The surface that this minibinder covers on the DUF7214 domain-containing protein consists of β-strands, bearing both hydrophobic and polar side chains, and neighbouring loops rich in nonpolar residues.

The target sequence is MSITITRHAGPLDLVRIRACDERSTIAMALEVNLSQFGGDRYWQIAVIRSAPGLLEPVTYPRIDDERDAETWIRYLAELVLRAEQAEAVTQ

The starting binder, of 65 residues, is DVEQEAVNILVLIADADPKSSRQIRAIANRIEAFKRKWENHPKYGKQARKYVKLLRRLLREKAAQ

This is the structural model for those sequences.
Amino acid sequence: MSITITRHAGPLDLVRIRACDERSTIAMALEVNLSQFGGDRYWQIAVIRSAPGLLEPVTYPRIDDERDAETWIRYLAELVLRAEQAEAVTQ
Amino acid sequence: DVEQEAVNILVLIADADPKSSRQIRAIANRIEAFKRKWENHPKYGKQARKYVKLLRRLLREKAAQ
Repeated sequence: MSITITRHAGPLDLVRIRACDERSTIAMALEVNLSQFGGDRYWQIAVIRSAPGLLEPVTYPRIDDERDAETWIRYLAELVLRAEQAEAVTQ
Repeated sequence: DVEQEAVNILVLIADADPKSSRQIRAIANRIEAFKRKWENHPKYGKQARKYVKLLRRLLREKAAQ
């Protein structure tokens, strides 16, 4: 099984990086830039693919470095895949 | 917190399929619920209204892709 990281700076100027397997996006990091509100720039982590009960409730830290955000989403994607494999075995 | 709730909607906009009217409508409904929750808050209402403006603009731009 293999996780691919892709970076997008799309037409909305929303910079995001995605951790995907061959099926779909598992987790992503979105650059939050709300400078008009005086806020710092940071990376918001999101798990896109549901894993039964594994990641709830989860509070993600605000991450200021893109390489750290990539590490986080890769790690979370691996956890989701392991949870899916474990669920498949118990059925 | 008001900023985190706005950012959660921003994530949904970023992930949405621009051709899915169902997803676009669902996000629009989330923005309106966020507005109703925060817009009259004595401390955060002004900030919430600014977030609503931004989120609506971004959703319109997403749908136009």

In the binder's first helix, Val7, Leu10, Val11 and Ala14 lie against target residues that include Leu14, Met28, Leu30 and Val32, while its third helix reaches target Leu12 and Phe37. All structures and effects described here come from computational prediction rather than measurement. Each mutant is made from the parent, the best binder up to that point.

The mutant with lysine in place of Arg30 is predicted to be affinity-enhancing. Neither side chain, on the second helix, touches the target consistently. Binder Leu10 and Ala14 gain contact with target Pro11, so the benefit may be indirect. Lys30 is carried forward.

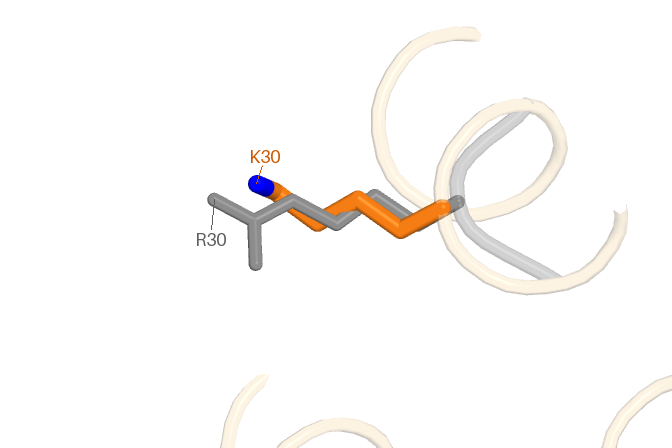
Lysine (orange) in place of Arg30 (gray), with no target residue, otherwise shown in blue, near enough to draw. Each close-up shows one of several predicted models, with close polar atoms joined by dashes; only those that persist from model to model count as bonds in the text.

According to the model, tyrosine in place of Glu3, isoleucine in place of Val7 and glutamate in place of Asp15 together likely diminish binding greatly. The original first-helix residues touch target Leu34, Val32, Gln44 and Ile48. The mutant cannot be placed reliably, and no single substitution can be blamed.

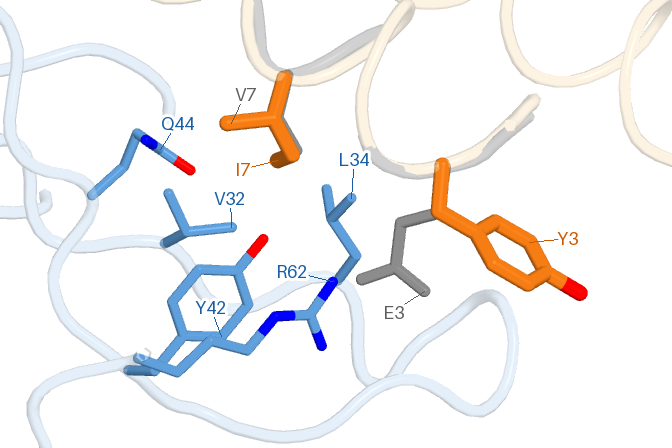
Tyrosine and isoleucine in place of Glu3 and Val7, laid onto the parent's pose beside target Val32, Leu34, Tyr42, Gln44 and Arg62.

Arginine in place of Ser21 makes predicted binding weaker. This second-helix position has no lasting target contact in either form. Binder Leu10 and Ala14 lose target Pro11, for no evident local reason.

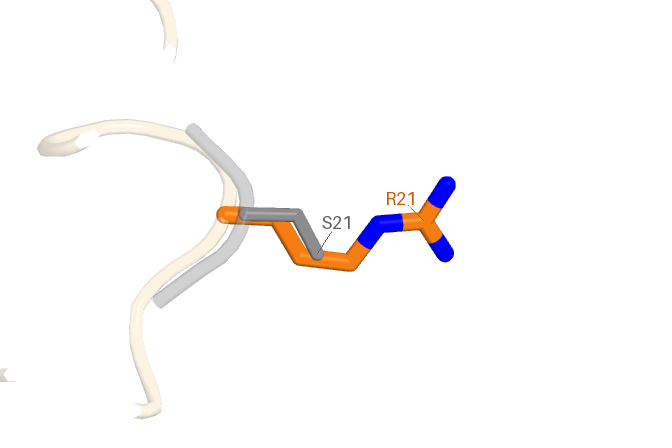
Arginine in place of Ser21, with no target residue nearby.

Isoleucine in place of Val11 is computed to be affinity-reducing. The larger side chain trades target Met28 for Gln44 and Ala46. Despite some gains elsewhere, binder Leu10 and Ala14 leave target Pro11, and Ala14 also leaves target Leu30, suggesting that the first helix sits less well in this background.

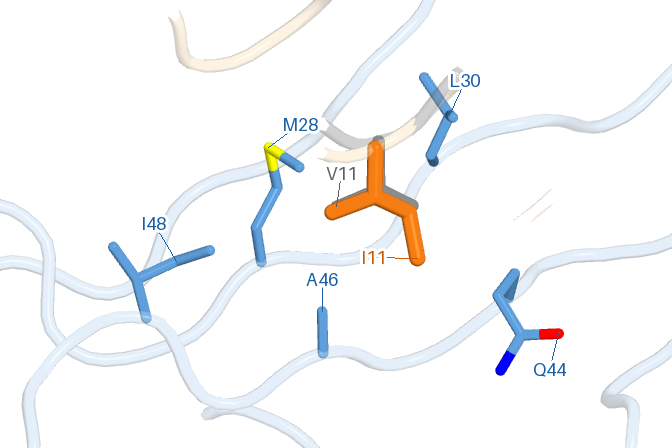
Isoleucine in place of Val11, near target Met28, Gln44 and Ala46.

The model indicates that histidine in place of Leu54 likely diminishes binding. Both third-helix residues rest on target Phe37, but binder Leu10 exchanges target Pro11 for Leu14, and binder Ala14 loses target Pro11 and Leu30. The cost may therefore arise away from the substitution.

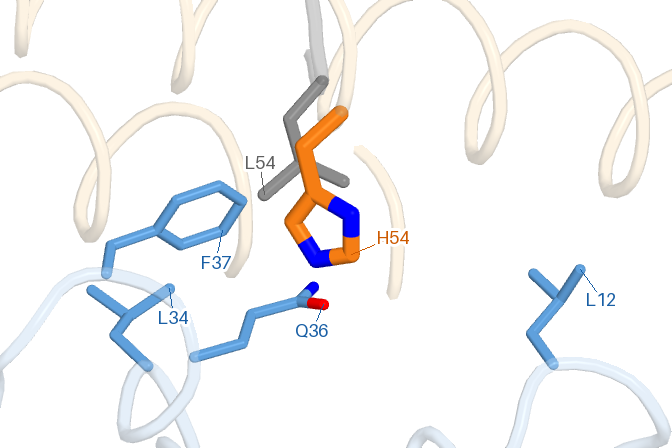
Histidine in place of Leu54, near target Leu12, Leu34, Gln36 and Phe37.

Asparagine in place of Asp1 leaves predicted binding about the same. Neither terminal residue engages the target steadily, so the charge appears to matter little. The parent keeps Asp1.

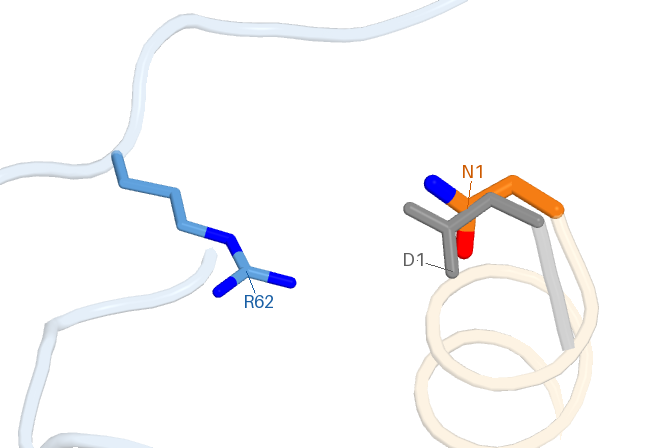
Asparagine in place of Asp1, near target Arg62.

The mutant with phenylalanine in place of Ala6, isoleucine in place of Val11 and histidine in place of Leu54 is predicted to be affinity-enhancing. Where Ala6 has no stable partner, Phe6 reaches from the first helix to target Leu34 and Phe37. Ile11 touches target Met28 and Ala46, and His54 stays on target Phe37. Since those two substitutions are each unfavourable alone, the new ring covering a hydrophobic patch is a plausible explanation, although it is not tested separately and the three may cooperate. All are carried forward.

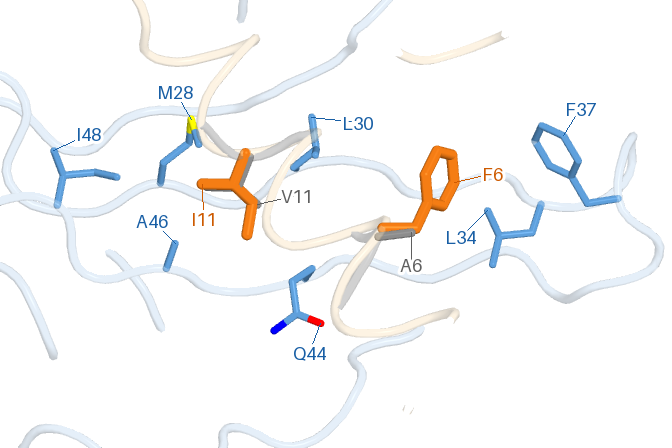
Isoleucine and phenylalanine in place of Val11 and Ala6, near target Met28, Leu34, Phe37 and Ala46.

In the model, asparagine in place of Tyr51 likely diminishes binding sharply. The third-helix tyrosine lies against target Phe37, which asparagine only grazes. A short polar amide presumably cannot replace the ring's broad packing surface.

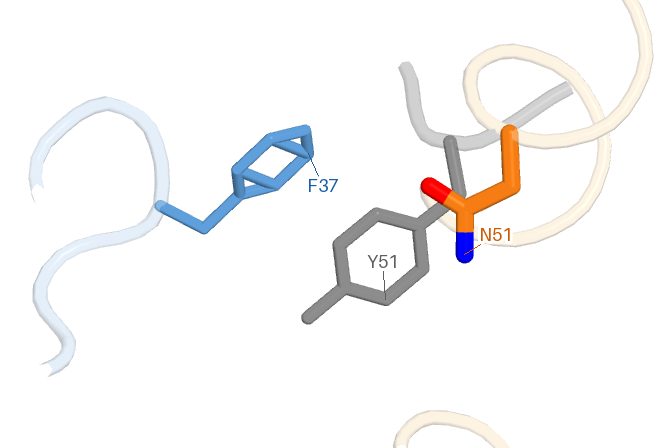
Asparagine in place of Tyr51, beside target Phe37.

Tyrosine in place of Asp15 makes computed binding weaker. It keeps the first helix's contact with target Ile48 and adds target Thr25, while binder Gln4 gains a hydrogen bond to target Arg62. These gains leave the decline unexplained.

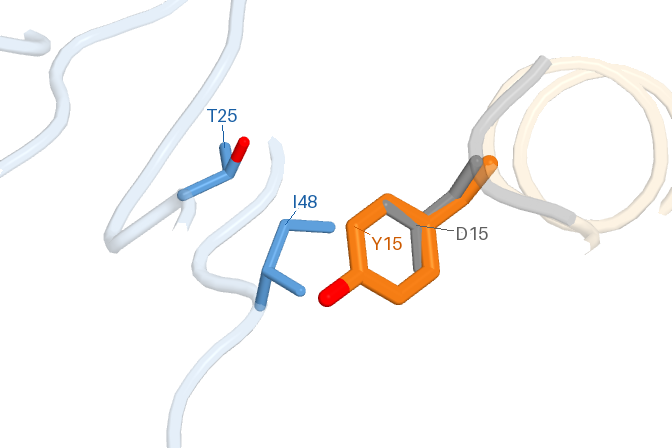
Tyrosine in place of Asp15, beside target Thr25 and Ile48.

Leucine in place of Gln47 is classed by the prediction as affinity-enhancing. The third-helix glutamine hydrogen-bonds to the backbone of target Phe37, whereas leucine packs against that residue, and binder Gln4 gains a hydrogen bond to target Arg62. Nonpolar cover may be worth more here than a polar bond that competes with water. Leu47 joins the parent.

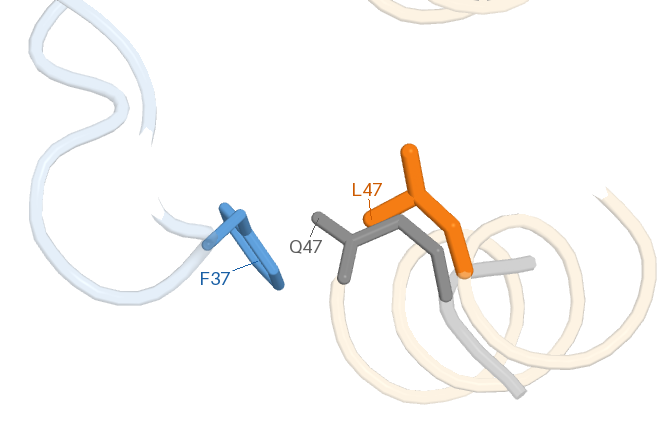
Leucine in place of Gln47, beside target Phe37.

The model suggests that tyrosine in place of Ile11 likely diminishes binding. Instead of target Ala46, tyrosine meets target Leu14, Arg16 and Leu30 and hydrogen-bonds to the backbone of target Glu31. The binder shifts, separating its Gln4, Val7 and Leu47 from target Arg62, Gln44 and Phe37, respectively. The ring seems too large for the original site.

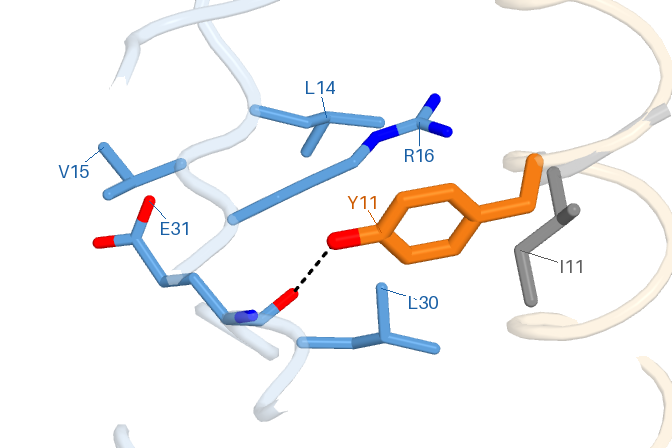
Tyrosine in place of Ile11, with the parent laid onto the new pose, near target Leu14, Arg16, Leu30 and Glu31.

Aspartate in place of Glu3, alanine in place of Ile11 and glycine in place of Glu61 make predicted binding far weaker. In the parent, Glu3 forms a hydrogen bond with target Tyr42 and a salt bridge with target Arg62, while Ile11 and Glu61 touch target Ala46 and Leu12, respectively. Shorter side chains could forfeit these contacts, and glycine could loosen the third helix, but the mutant's position is too uncertain to tell.

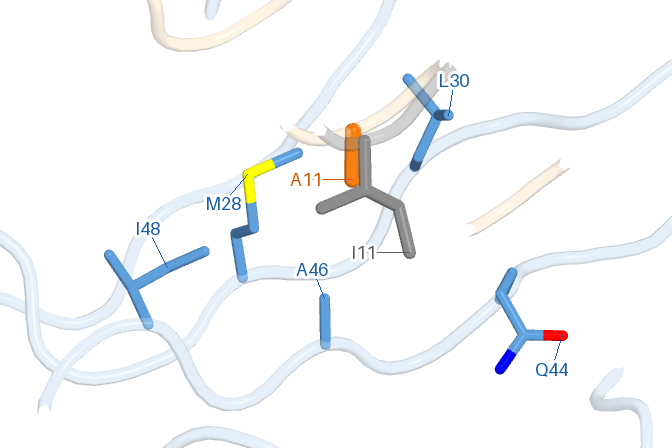
Alanine in place of Ile11, near target Met28, Leu30 and Ala46.

The mutant with isoleucine in place of Leu10, leucine in place of Ile11 and methionine in place of Lys50 is computed to be strongly affinity-reducing. Beforehand, Leu10 brushes target Leu14 and Leu30, Ile11 meets target Ala46, and Lys50 lies on target Phe37. No dependable complex emerges afterwards. Altered branching may disturb the fit, but its effect cannot be separated from the loss of lysine.

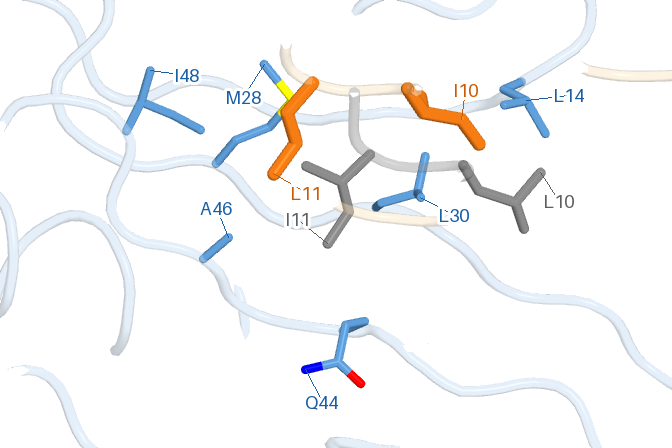
Leucine and isoleucine in place of Ile11 and Leu10, near target Leu14, Met28, Leu30 and Ala46.

According to the model, leucine in place of Lys62 likely enhances binding. Both third-helix residues contact target Leu12, but lysine also holds a positive charge near target Arg16. Leucine plausibly removes this repulsion while preserving the packing. The backbone of binder Ala14 gains hydrogen bonds to target Arg16 and Arg18, although binder Glu61 loosens from target Leu12. Leu62 is retained.

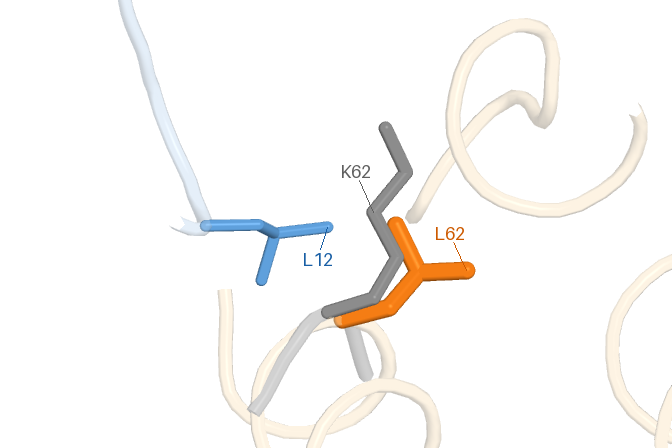
Leucine in place of Lys62, beside target Leu12.

Phenylalanine in place of Leu10, glutamine in place of Ile13 and proline in place of Glu61 make modelled binding much weaker. The original residues only skim the patch formed by target Leu12, Leu14 and Leu30, and the mutant has no well-defined placement. Proline may disrupt the third helix, though added bulk or polarity in the first could also contribute.

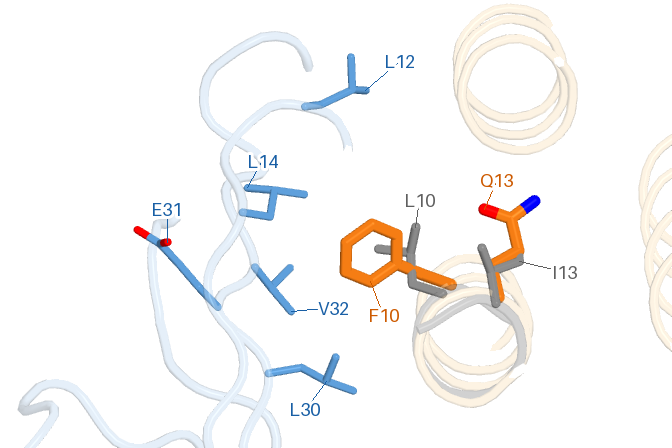
Phenylalanine and glutamine in place of Leu10 and Ile13, near target Leu12, Leu14 and Leu30.

Tryptophan in place of Glu3, phenylalanine in place of Ala14 and methionine in place of Glu61 are together predicted to be strongly affinity-reducing. In the parent, Glu3 bonds to target Tyr42 and Arg62, Ala14 sits against target Met28, and Glu61 scarcely reaches target Leu12. Large rings might break the polar bonds and crowd the strands, but no trustworthy arrangement is available to confirm this.

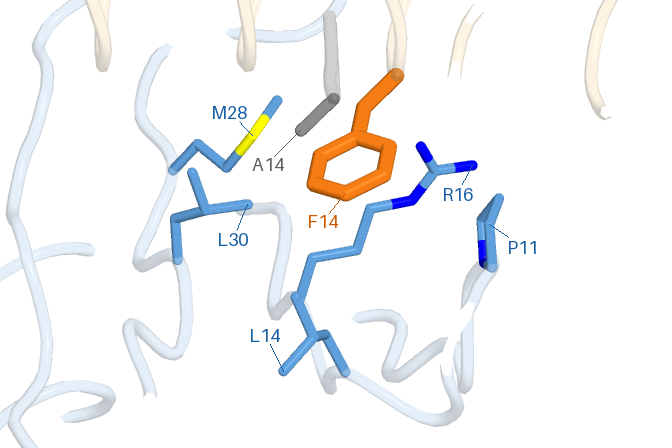
Phenylalanine in place of Ala14, near target Arg16, Met28 and Leu30.

The model indicates that leucine in place of Tyr51 likely diminishes binding. Leucine still contacts target Phe37, but binder Gln4, Phe6 and Ile11 lose target Gln44, Phe37 and Pro57, respectively. Taken with the larger penalty for asparagine, this suggests that nonpolar surface helps here and that an aromatic ring fits better still.

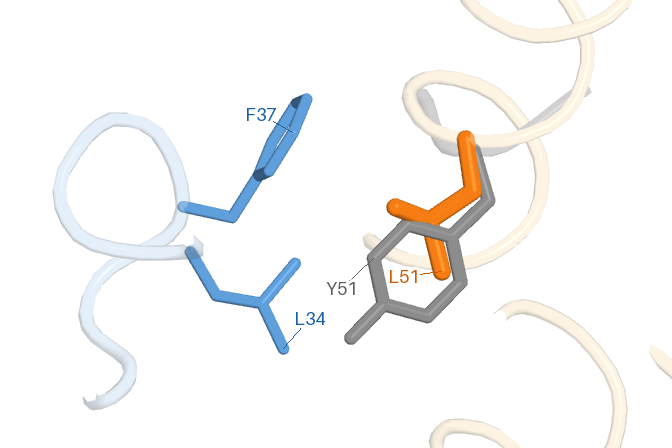
Leucine in place of Tyr51, beside target Leu34 and Phe37.

Leucine in place of Ala14, arginine in place of Glu61 and alanine in place of Leu62 make expected binding far weaker. The new leucine trades target Met28 for Leu14, Arg16 and Leu30, keeping the backbone bond to target Arg16 but losing that to Arg18. Arg61 meets target Leu12, which Ala62 no longer reaches. Crowding at the strands, added positive charge and lost leucine packing are all possible causes.

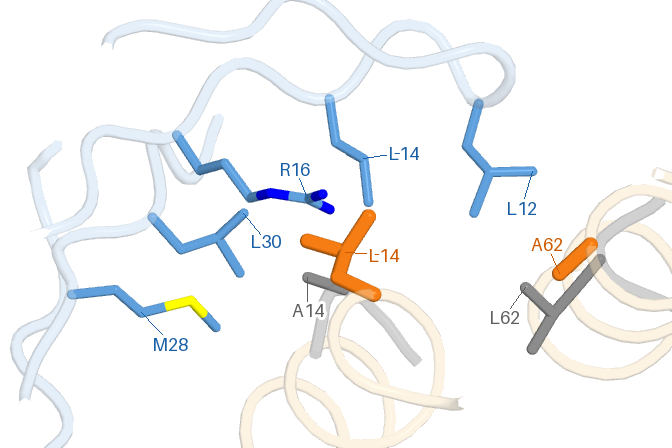
Leucine and alanine in place of Ala14 and Leu62, near target Leu12, Leu14, Arg16, Met28 and Leu30.

Tryptophan in place of Val7 is computed to be strongly affinity-reducing. It retains target Val32 and Gln44, adds target Leu34 and Tyr42, and hydrogen-bonds to the latter. However, binder Gln4 loses its bonds to target Gln44 and Arg62, and binder Phe6 leaves target Leu34. The bulky indole appears to gain contacts at its neighbours' expense.

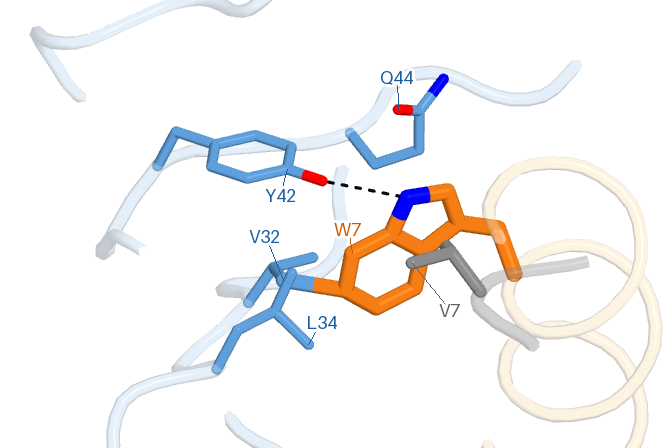
Tryptophan in place of Val7, near target Val32, Leu34, Tyr42 and Gln44.

The best design thus carries Phe6, Ile11, Lys30, Leu47, His54 and Leu62. It is predicted to bind far better than the starting design, with a confidently modelled interface in which Lys30 now forms a salt bridge with target Glu56.

Its sequence is DVEQEFVNILILIADADPKSSRQIRAIANKIEAFKRKWENHPKYGKLARKYVKHLRRLLRELAAQ

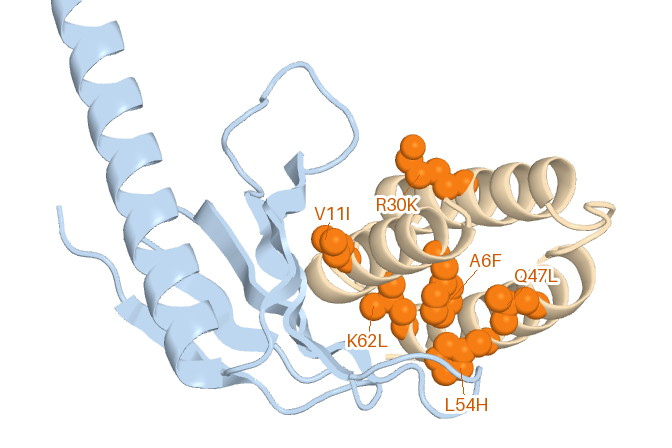
The final complex, with the target pale blue, the binder pale orange and the substituted side chains as orange spheres.

Against this target, the predictions favour compact hydrophobic residues facing the strands: binder Val7 on target Val32 and Gln44, Ile11 (when accompanied by Phe6 and His54) on target Met28, Ala46 and Pro57, and a small Ala14 whose backbone can reach target Arg16 and Arg18. Polar binder Glu3 and Gln4 complement target Tyr42, Gln44 and Arg62. Target Phe37 is best surrounded by rings and aliphatic surface, supplied by binder Phe6, Leu47, Lys50, Tyr51 and His54, while an uncharged, hydrophobic residue at binder position 62 suits target Leu12. The predictions disfavour large aromatics at binder positions 7, 11 and 15, loss of the ring at position 51, and positive charge near target Arg16.